# Shaping a minibinder against Gp148

The target, Gp148: MRGGVTLEKFQRVSKNDVVTMSFVGYDGVEFTMDLRIEMAMSEHTLNQCLLEQPGKYAWWATVYSDAKAVLEQEEFNLSILEAELGNEARDVIESQGGKATVANVKDYVLVQPQYKELKGSVIWWRGHVSKLKYVVGAFEQRSNSLAQLGAQLRADKKQV

The starting design, a 79-residue minibinder: SKEKREKKFKIQKKSNKEGKKTFFKILRLASKYMKRWEKIGDADDPELKKIGKKLDKEIKKFKREIKEERRELEEVDEQ

Structure prediction before any mutation:
Amino acid sequence: MRGGVTLEKFQRVSKNDVVTMSFVGYDGVEFTMDLRIEMAMSEHTLNQCLLEQPGKYAWWATVYSDAKAVLEQEEFNLSILEAELGNEARDVIESQGGKATVANVKDYVLVQPQYKELKGSVIWWRGHVSKLKYVVGAFEQRSNSLAQLGAQLRADKKQV
Amino acid sequence: SKEKREKKFKIQKKSNKEGKKTFFKILRLASKYMKRWEKIGDADDPELKKIGKKLDKEIKKFKREIKEERRELEEVDEQ
């Protein structure tokens, strides 16, 4: 049967056919997420996948949106901190008899504990937000793939 | 002022540490939920419901932590 699609033909999922995305926790411990299992679909599960797709997408989009809001707040906080530390750097350098230059102001800011902490946080959040954006985009593609599978199955049934 | 900057730094450092911890727990719970769903495929599964409840709780906590940080920073600015 050439045009037909059965559960068994679509159901095969190899444990080694996994697309993984790694996350590094704040404690340095890595965990991985198996995106292929999350994106799995078949004729057998098509209707359930279609019913669940909006909820899964909305859930991941919400996590992405909340994480992105944190990142944007941290970037804003960093920009304010940079300005405050830059003013402090100019005052300190001039009080020591030096001339405040772009370079020595930058060097002063880069070594401040507050700057290192906040910059590290921005980098950490930016990395994870980027991974979440990829996940959300993958779910958008899954919606298209589910629609195409459904259309193919309907077309196959018309051919007797 | 330096005093306000030091107060904000302590708030931001604490909030950032807690936020990363909660966010990472959300991702771990999501991974567990997906692995269990793939194996069982039944929304009424007791373990899926348990993981889902934990996930909802942590998402609410994450949102609350974001709001609390904003309030604490605003209080410092108002001093």

The site on Gp148 is long and mostly helical. Its middle is rich in aromatic side chains, including Trp59, Trp60, Trp124 and Trp125, with Phe23 and Phe31 on neighbouring strands and Tyr26 in a loop. Acidic residues, among them Glu38, Asp66, Glu74 and Glu88, are spread along it. The binder meets this surface with two helices.

Nothing here is measured in a lab: structures and outcomes alike are computed. Each mutant is built from the best design so far, called the reference, and its changes are kept only if it is predicted to bind better.

## Around target Tyr26, Val63 and Trp125

Modelling p.Lys17Gln/p.Phe62Leu suggests poorer binding to the target. In the binder's first helix, Lys17 rests against target Tyr26, which the shorter Gln only grazes. In the second helix, Leu62 keeps the Phe ring's contacts with target Val70 and Trp125 but no longer reaches Asp66. Binder Arg5 and Lys8 also shift their contacts. Both changes give up some surface, so either could be responsible.

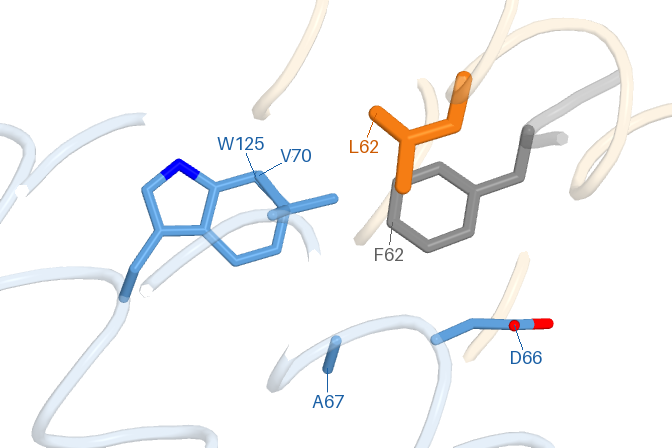
The p.Phe62Leu change, with the old side chain in gray, the new one in orange, and target Asp66, Ala67, Val70 and Trp125 in blue. In every panel, a dashed line is a polar contact in that particular model; the discussion ignores those that don't recur across predictions.

The p.Lys2Arg mutant is predicted to bind about as tightly as the reference. Position 2 lies at the tip of the binder's first helix, where neither side chain makes a lasting contact with the target. Exchanging one positive residue for another here probably gives the interface nothing to respond to.

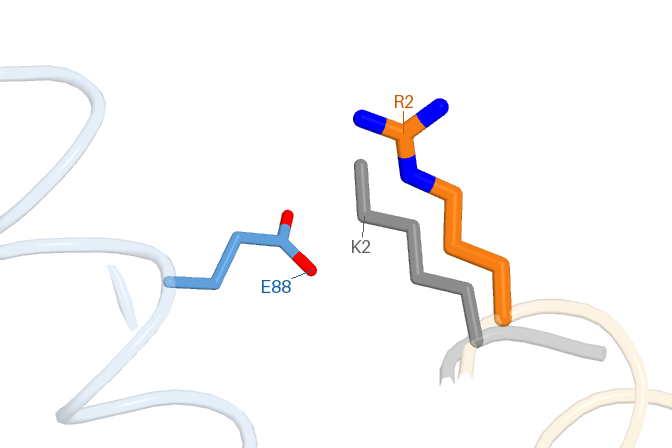
The p.Lys2Arg change, shown with target Glu88.

With p.Ile26Met, predicted binding weakens. Ile26, in the binder's first helix, only brushes target Val63, whereas the longer Met settles against it. Further along, binder Trp37 gains a hydrogen bond to target Glu52 and loses touch with Gln48. These contacts do not explain the decline, which shows that closer contact need not make a better design.

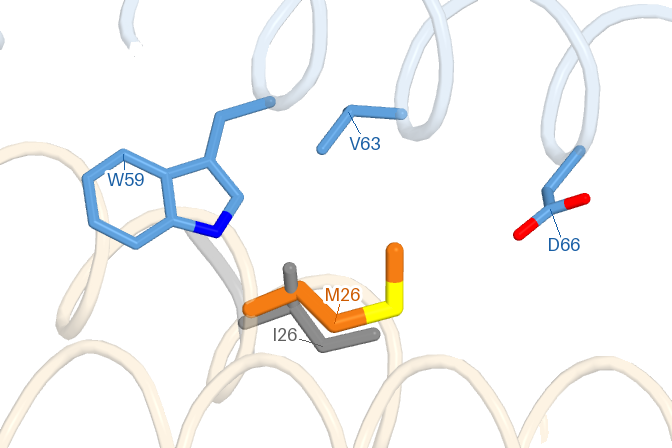
The p.Ile26Met change, shown with target Trp59, Val63 and Asp66.

For p.Glu6His/p.Asn16Tyr, binding is expected to fall far below that of the reference. The mutant cannot be placed reliably on the target, so only the old contacts are informative. Binder Glu6 hardly meets target Gln114, but Asn16 hydrogen-bonds to target Ser121 and Trp125. Replacing this compact amide with a bulky ring is the likelier cause, although the two changes are not tested separately.

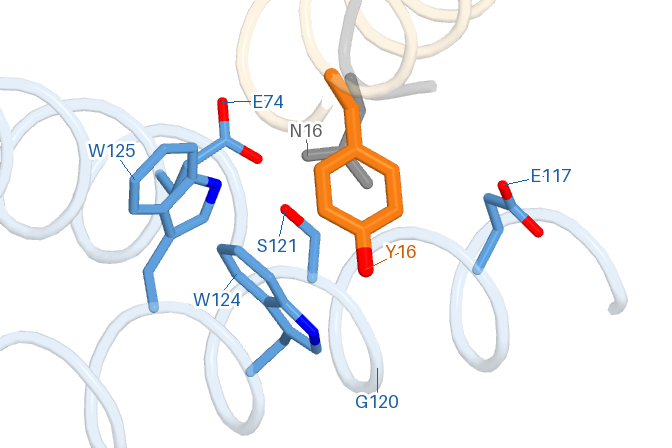
The p.Asn16Tyr change among target Glu74, Glu117, Ser121, Trp124 and Trp125.

## Along the site, from target Glu38 to Glu88

The predicted affinity of p.Met34Ser is improved. Late in the binder's first helix, Met34 leans against target Met33 and Glu38. Ser gives up that packing and forms a hydrogen bond to Glu38. A carboxylate is plausibly better served by a hydroxyl than by a nonpolar neighbour. Ser34 is carried forward in the new reference.

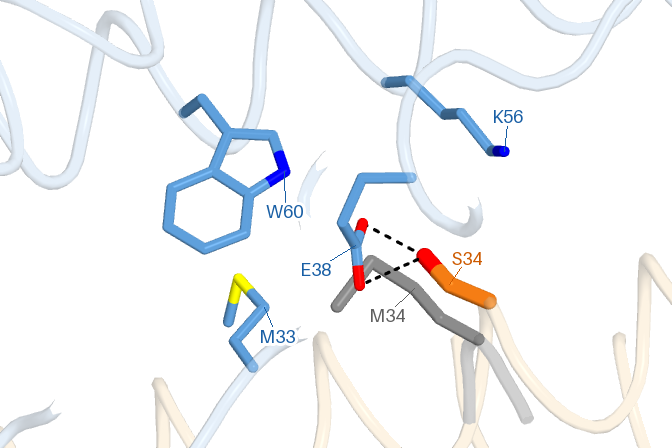
The p.Met34Ser change, shown with target Met33, Glu38, Lys56 and Trp60.

Against the reference, p.Arg5Ile is computed to be much weaker. Binder Arg5 lies along target Leu81 and Glu84 and forms a salt bridge with Glu88. With Ile, no dependable complex emerges. Ile is hydrophobic but has neither the reach nor the charge of Arg, which suggests that Arg5 anchors this end of the first helix.

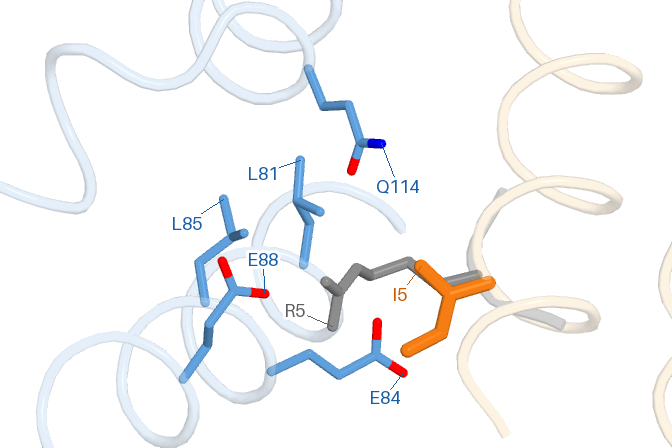
The p.Arg5Ile change, laid onto the earlier design's pose, with target Leu81, Glu84, Leu85 and Glu88.

Modelling p.Lys21Met/p.Phe62Lys suggests far poorer binding. Binder Met21 retains little of the contact that Lys makes with target Tyr26. Binder Phe62 covers target Asp66, Ala67, Val70 and Trp125, while Lys62 reaches only Val70 and makes no salt bridge with Asp66. Binder Gln12, Ile59 and Lys63 lose contacts too. Both mutants that replace Phe62 fare worse, hinting that the ring matters, but each carries a second change.

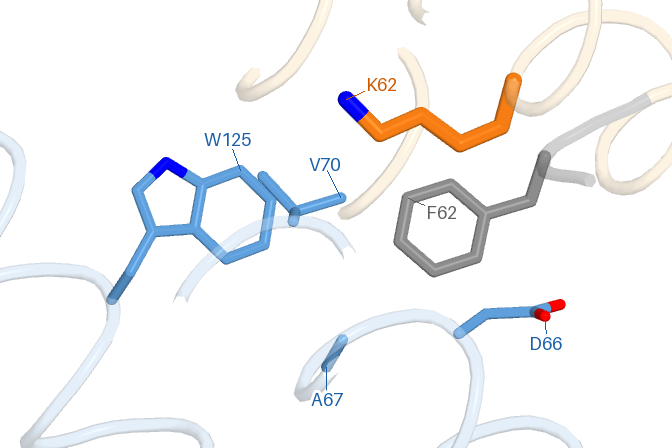
The p.Phe62Lys change, shown with target Asp66, Ala67, Val70 and Trp125.

## The tryptophan surfaces and their edges

The p.Leu55Ile mutant is predicted to match the reference. In the binder's second helix, both isomers sit against target Trp59, and the indole seems to accept either branching pattern. Binder Lys17 picks up a contact with target Tyr26, to no evident benefit. Leu55 stays.

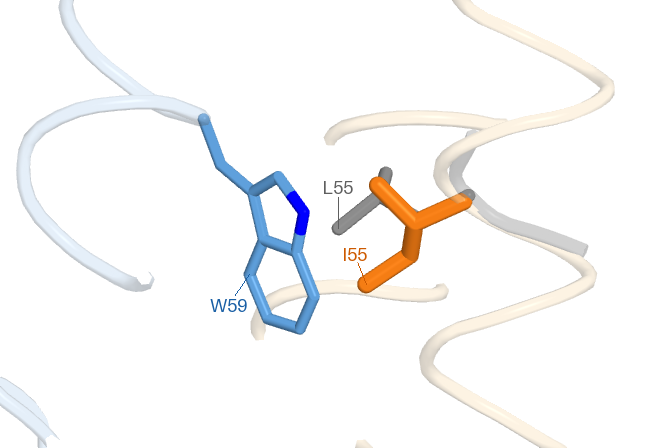
The p.Leu55Ile change beside target Trp59.

With p.Lys20Phe/p.Lys21Trp, modelled binding weakens. Binder Lys20 lies against target Tyr26, Trp124 and Trp125, and Phe meets the same residues. Trp21 exchanges the old contact with Tyr26 for one with target Asp27, and binder Gln12 parts from target Asn77. An aromatic patch does not necessarily call for an aromatic partner: lysine offers a flexible hydrocarbon stem and a charge that can interact favorably with ring faces. The loss could come from either change.

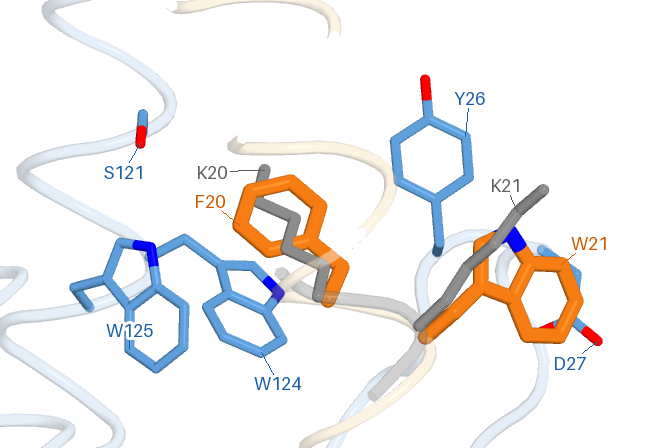
The p.Lys20Phe/p.Lys21Trp changes, shown with target Tyr26, Asp27, Trp124 and Trp125.

Binding of p.Lys2Ser/p.Lys13Tyr is expected to stay level with the reference. Binder position 2 again has no persistent partner. At position 13, Tyr rests against target Glu117 just as Lys does. The Lys forms no salt bridge there, which may be why its charge appears dispensable. Neither change is kept.

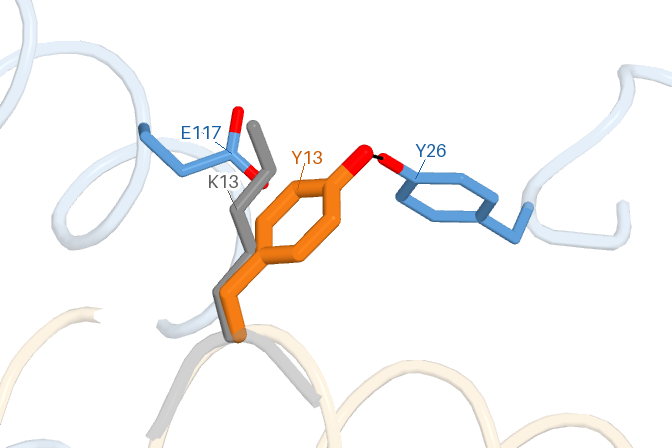
The p.Lys13Tyr change, shown with target Tyr26 and Glu117.

The predicted affinity of p.Ser34Asn is severely compromised. Binder Ser34 hydrogen-bonds to target Glu38, and although Asn can also donate hydrogen bonds, the mutant finds no convincing position on the target. Polarity alone is evidently insufficient. Nor is size the whole answer, since the larger Met is accommodated. Perhaps the branched amide fits poorly where a small hydroxyl or a flexible chain can go.

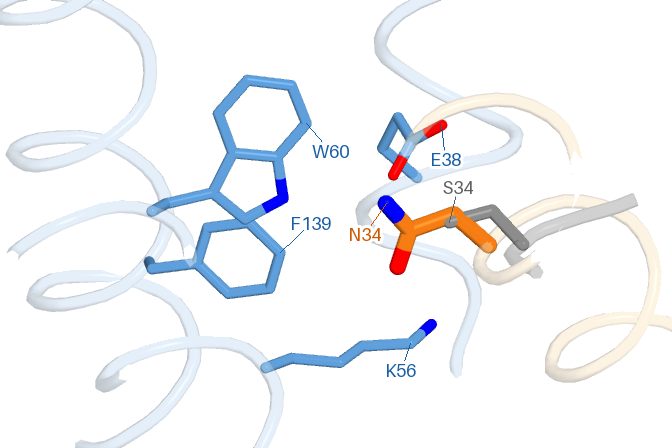
The p.Ser34Asn change, laid onto the earlier design's pose, with target Glu38, Lys56, Trp60 and Phe139.

Relative to the reference, p.Lys20Phe/p.Leu55Phe is computed to be much weaker. Binder Phe20 again keeps the aromatic partners of Lys20, and Phe55 extends beyond target Trp59 to Val63. Binder Arg70 gains a hydrogen bond to target Gln73, but Ile59 loses target Trp59, Phe62 loses Ala67 and Lys13 loses Glu117. The larger ring at 55 may disturb the seating of the second helix, though its effect cannot be separated from that of Phe20.

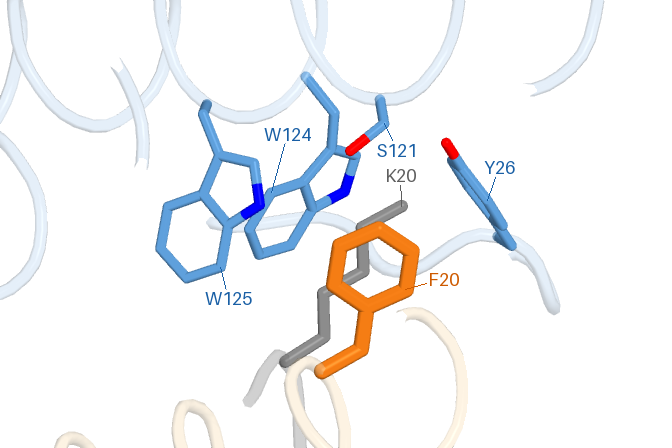
The p.Lys20Phe change, shown with target Tyr26, Ser121, Trp124 and Trp125.

Modelling p.Lys20Trp/p.Ile59Phe suggests a large loss of binding. The mutant yields no trustworthy bound arrangement. In the reference, binder Lys20 lies in the cluster of target Tyr26, Trp124 and Trp125, while Ile59 fits against target Trp59, Thr62 and Val63. Adding bulk at two already occupied spots, one on each helix, may leave too little room to dock.

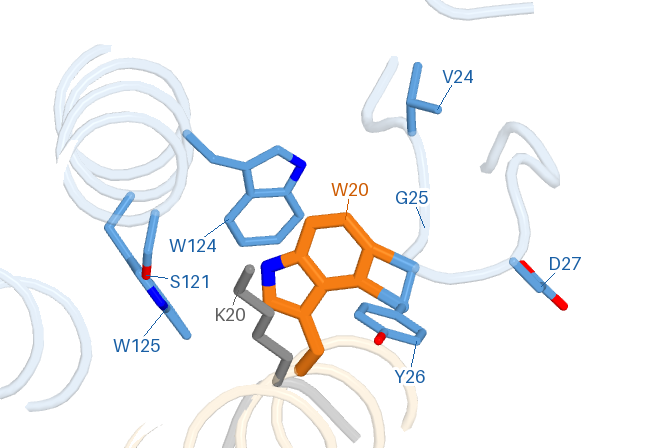
The p.Lys20Trp change near target Val24, Tyr26, Asp27, Trp124 and Trp125.

The p.Phe23Ser mutant is predicted to bind far less tightly than the reference. The binder's Phe23, midway along the first helix, nestles among target Val63, Trp124, Trp125, His128 and Leu132. With Ser, the placement of the binder becomes uncertain. A small hydroxyl cannot fill this largely hydrophobic pocket, and because the change is made alone, it is good evidence that the ring is a central anchor.

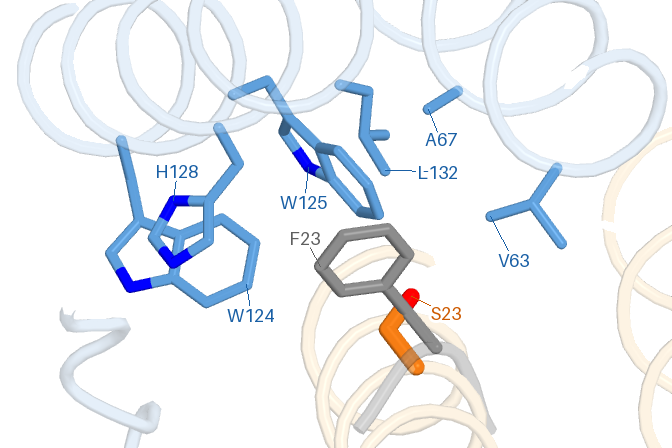
The p.Phe23Ser change, laid onto the earlier design's pose, with target Val63, Trp124, Trp125, His128 and Leu132.

## Target Glu117, Glu74 and the Trp59 helix

With p.Phe9Thr/p.Gly52Tyr, predicted binding weakens. Binder Phe9 spreads over target Gln114 and Glu117, whereas the smaller Thr holds on to neither. In the second helix, Gly52 skims target Trp59, and Tyr finds no stable partner despite its size. Binder Ser34 draws closer to target Ile37 and Glu38. The lost Phe9 surface is a plausible cause, but Tyr52 may contribute.

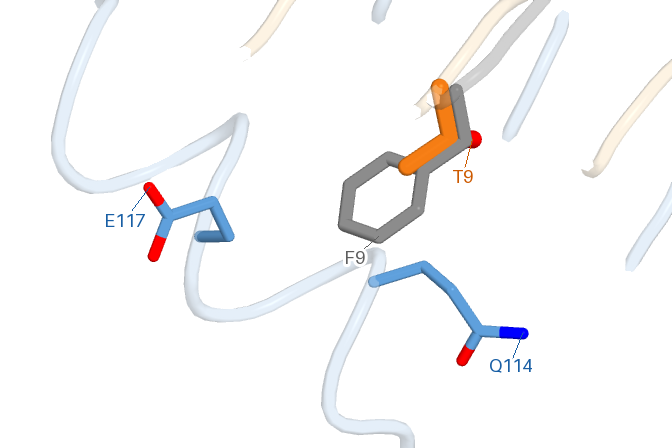
The p.Phe9Thr change, shown with target Gln114 and Glu117.

For p.Gln12Asn, binding is expected to rise above that of the reference. In the binder's first helix, Gln12 simply touches target Asn77. Asn, shorter by one methylene, instead hydrogen-bonds to target Glu74. Binder Asn16, a turn away, now bonds to Glu74 as well, and Lys63 forms a salt bridge with target Asp66. The shorter amide seems to complete a small polar network. Asn12 joins Ser34 in the reference.

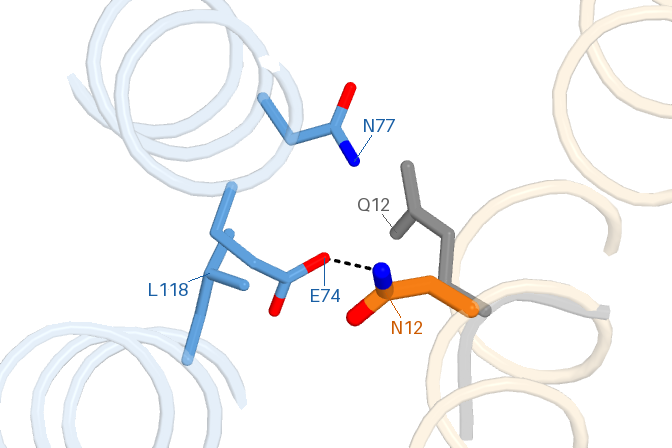
The p.Gln12Asn change, shown with target Glu74, Asn77 and Leu118.

The predicted affinity of p.Ile59Phe is compromised. Phe meets target Trp59, Thr62 and Val63, just as binder Ile59 does, but polar links disappear: binder Ser34 to target Lys56, binder Asp56 to target Trp59, and binder Lys63 to target Asp66. The ring may wedge the surfaces slightly apart. The loss is milder than with p.Lys20Trp/p.Ile59Phe, suggesting that Trp20 adds harm of its own, although the references differ at position 12.

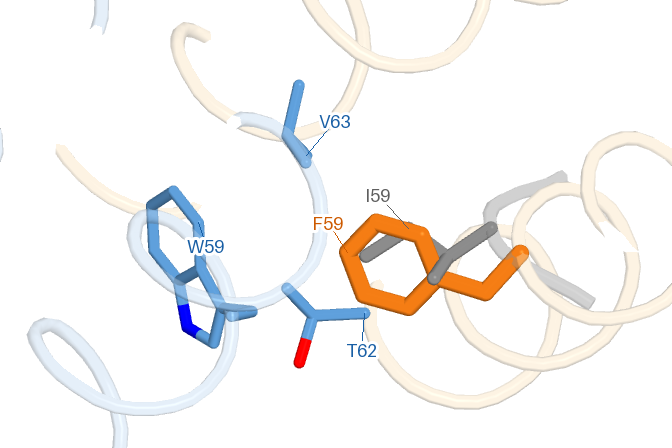
The p.Ile59Phe change, shown with target Trp59, Thr62 and Val63.

Against the reference, p.Ala30Leu/p.Lys63Gln is computed to be stronger. In the binder's first helix, Ala30 touches only target Trp60, while Leu reaches both Trp59 and Trp60. In the second, Gln63 stays against target Asp66 and replaces the salt bridge with a hydrogen bond. A backbone hydrogen bond from binder Gly41 to target Gln48 is lost. Better filling beside the tryptophans is an attractive explanation, but neither change is isolated. Both are kept.

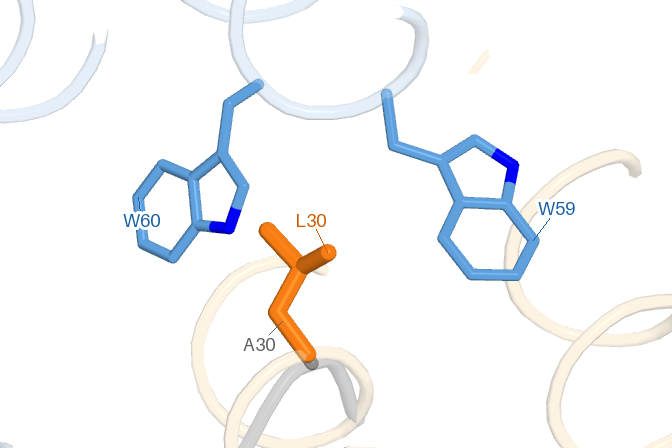
The p.Ala30Leu change beside target Trp59 and Trp60.

## The whole interface

The best design carries p.Gln12Asn/p.Ala30Leu/p.Met34Ser/p.Lys63Gln. Its interface is modelled with confidence, and it is predicted to bind far better than the starting design.

Its sequence: SKEKREKKFKINKKSNKEGKKTFFKILRLLSKYSKRWEKIGDADDPELKKIGKKLDKEIKKFQREIKEERRELEEVDEQ

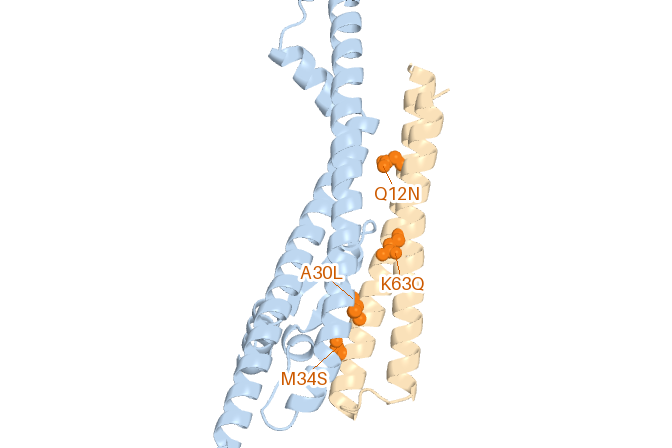
The final complex, with the target in pale blue, the binder in pale orange, and side chains that differ from the start as orange spheres.

The predictions favor a binder that keeps two anchors: an aromatic ring at position 23 in the pocket by target Trp124 and Trp125, and a long positive side chain at position 5 reaching target Glu88. Paired changes also argue, less directly, for retaining binder Phe9, Asn16, Lys20 and Phe62.

Against target Trp59 and Trp60, the favored binder residues are medium-sized and aliphatic: Leu or Ile at 55, Ile at 59, and Leu at 30, the last seen only together with Gln63 facing target Asp66. The target's glutamates are best met by short, well-placed hydrogen-bond donors, with binder Ser34 at Glu38 and Asn12 and Asn16 at Glu74. Binder positions 2 and 13 appear tolerant.

The predictions disfavor shrinking the anchors, Met at binder position 26, Asn at 34, and mutants that bring large rings into occupied positions such as 16, 20, 55 and 59. On this target, the reach and shape of a side chain appear to matter more than added bulk.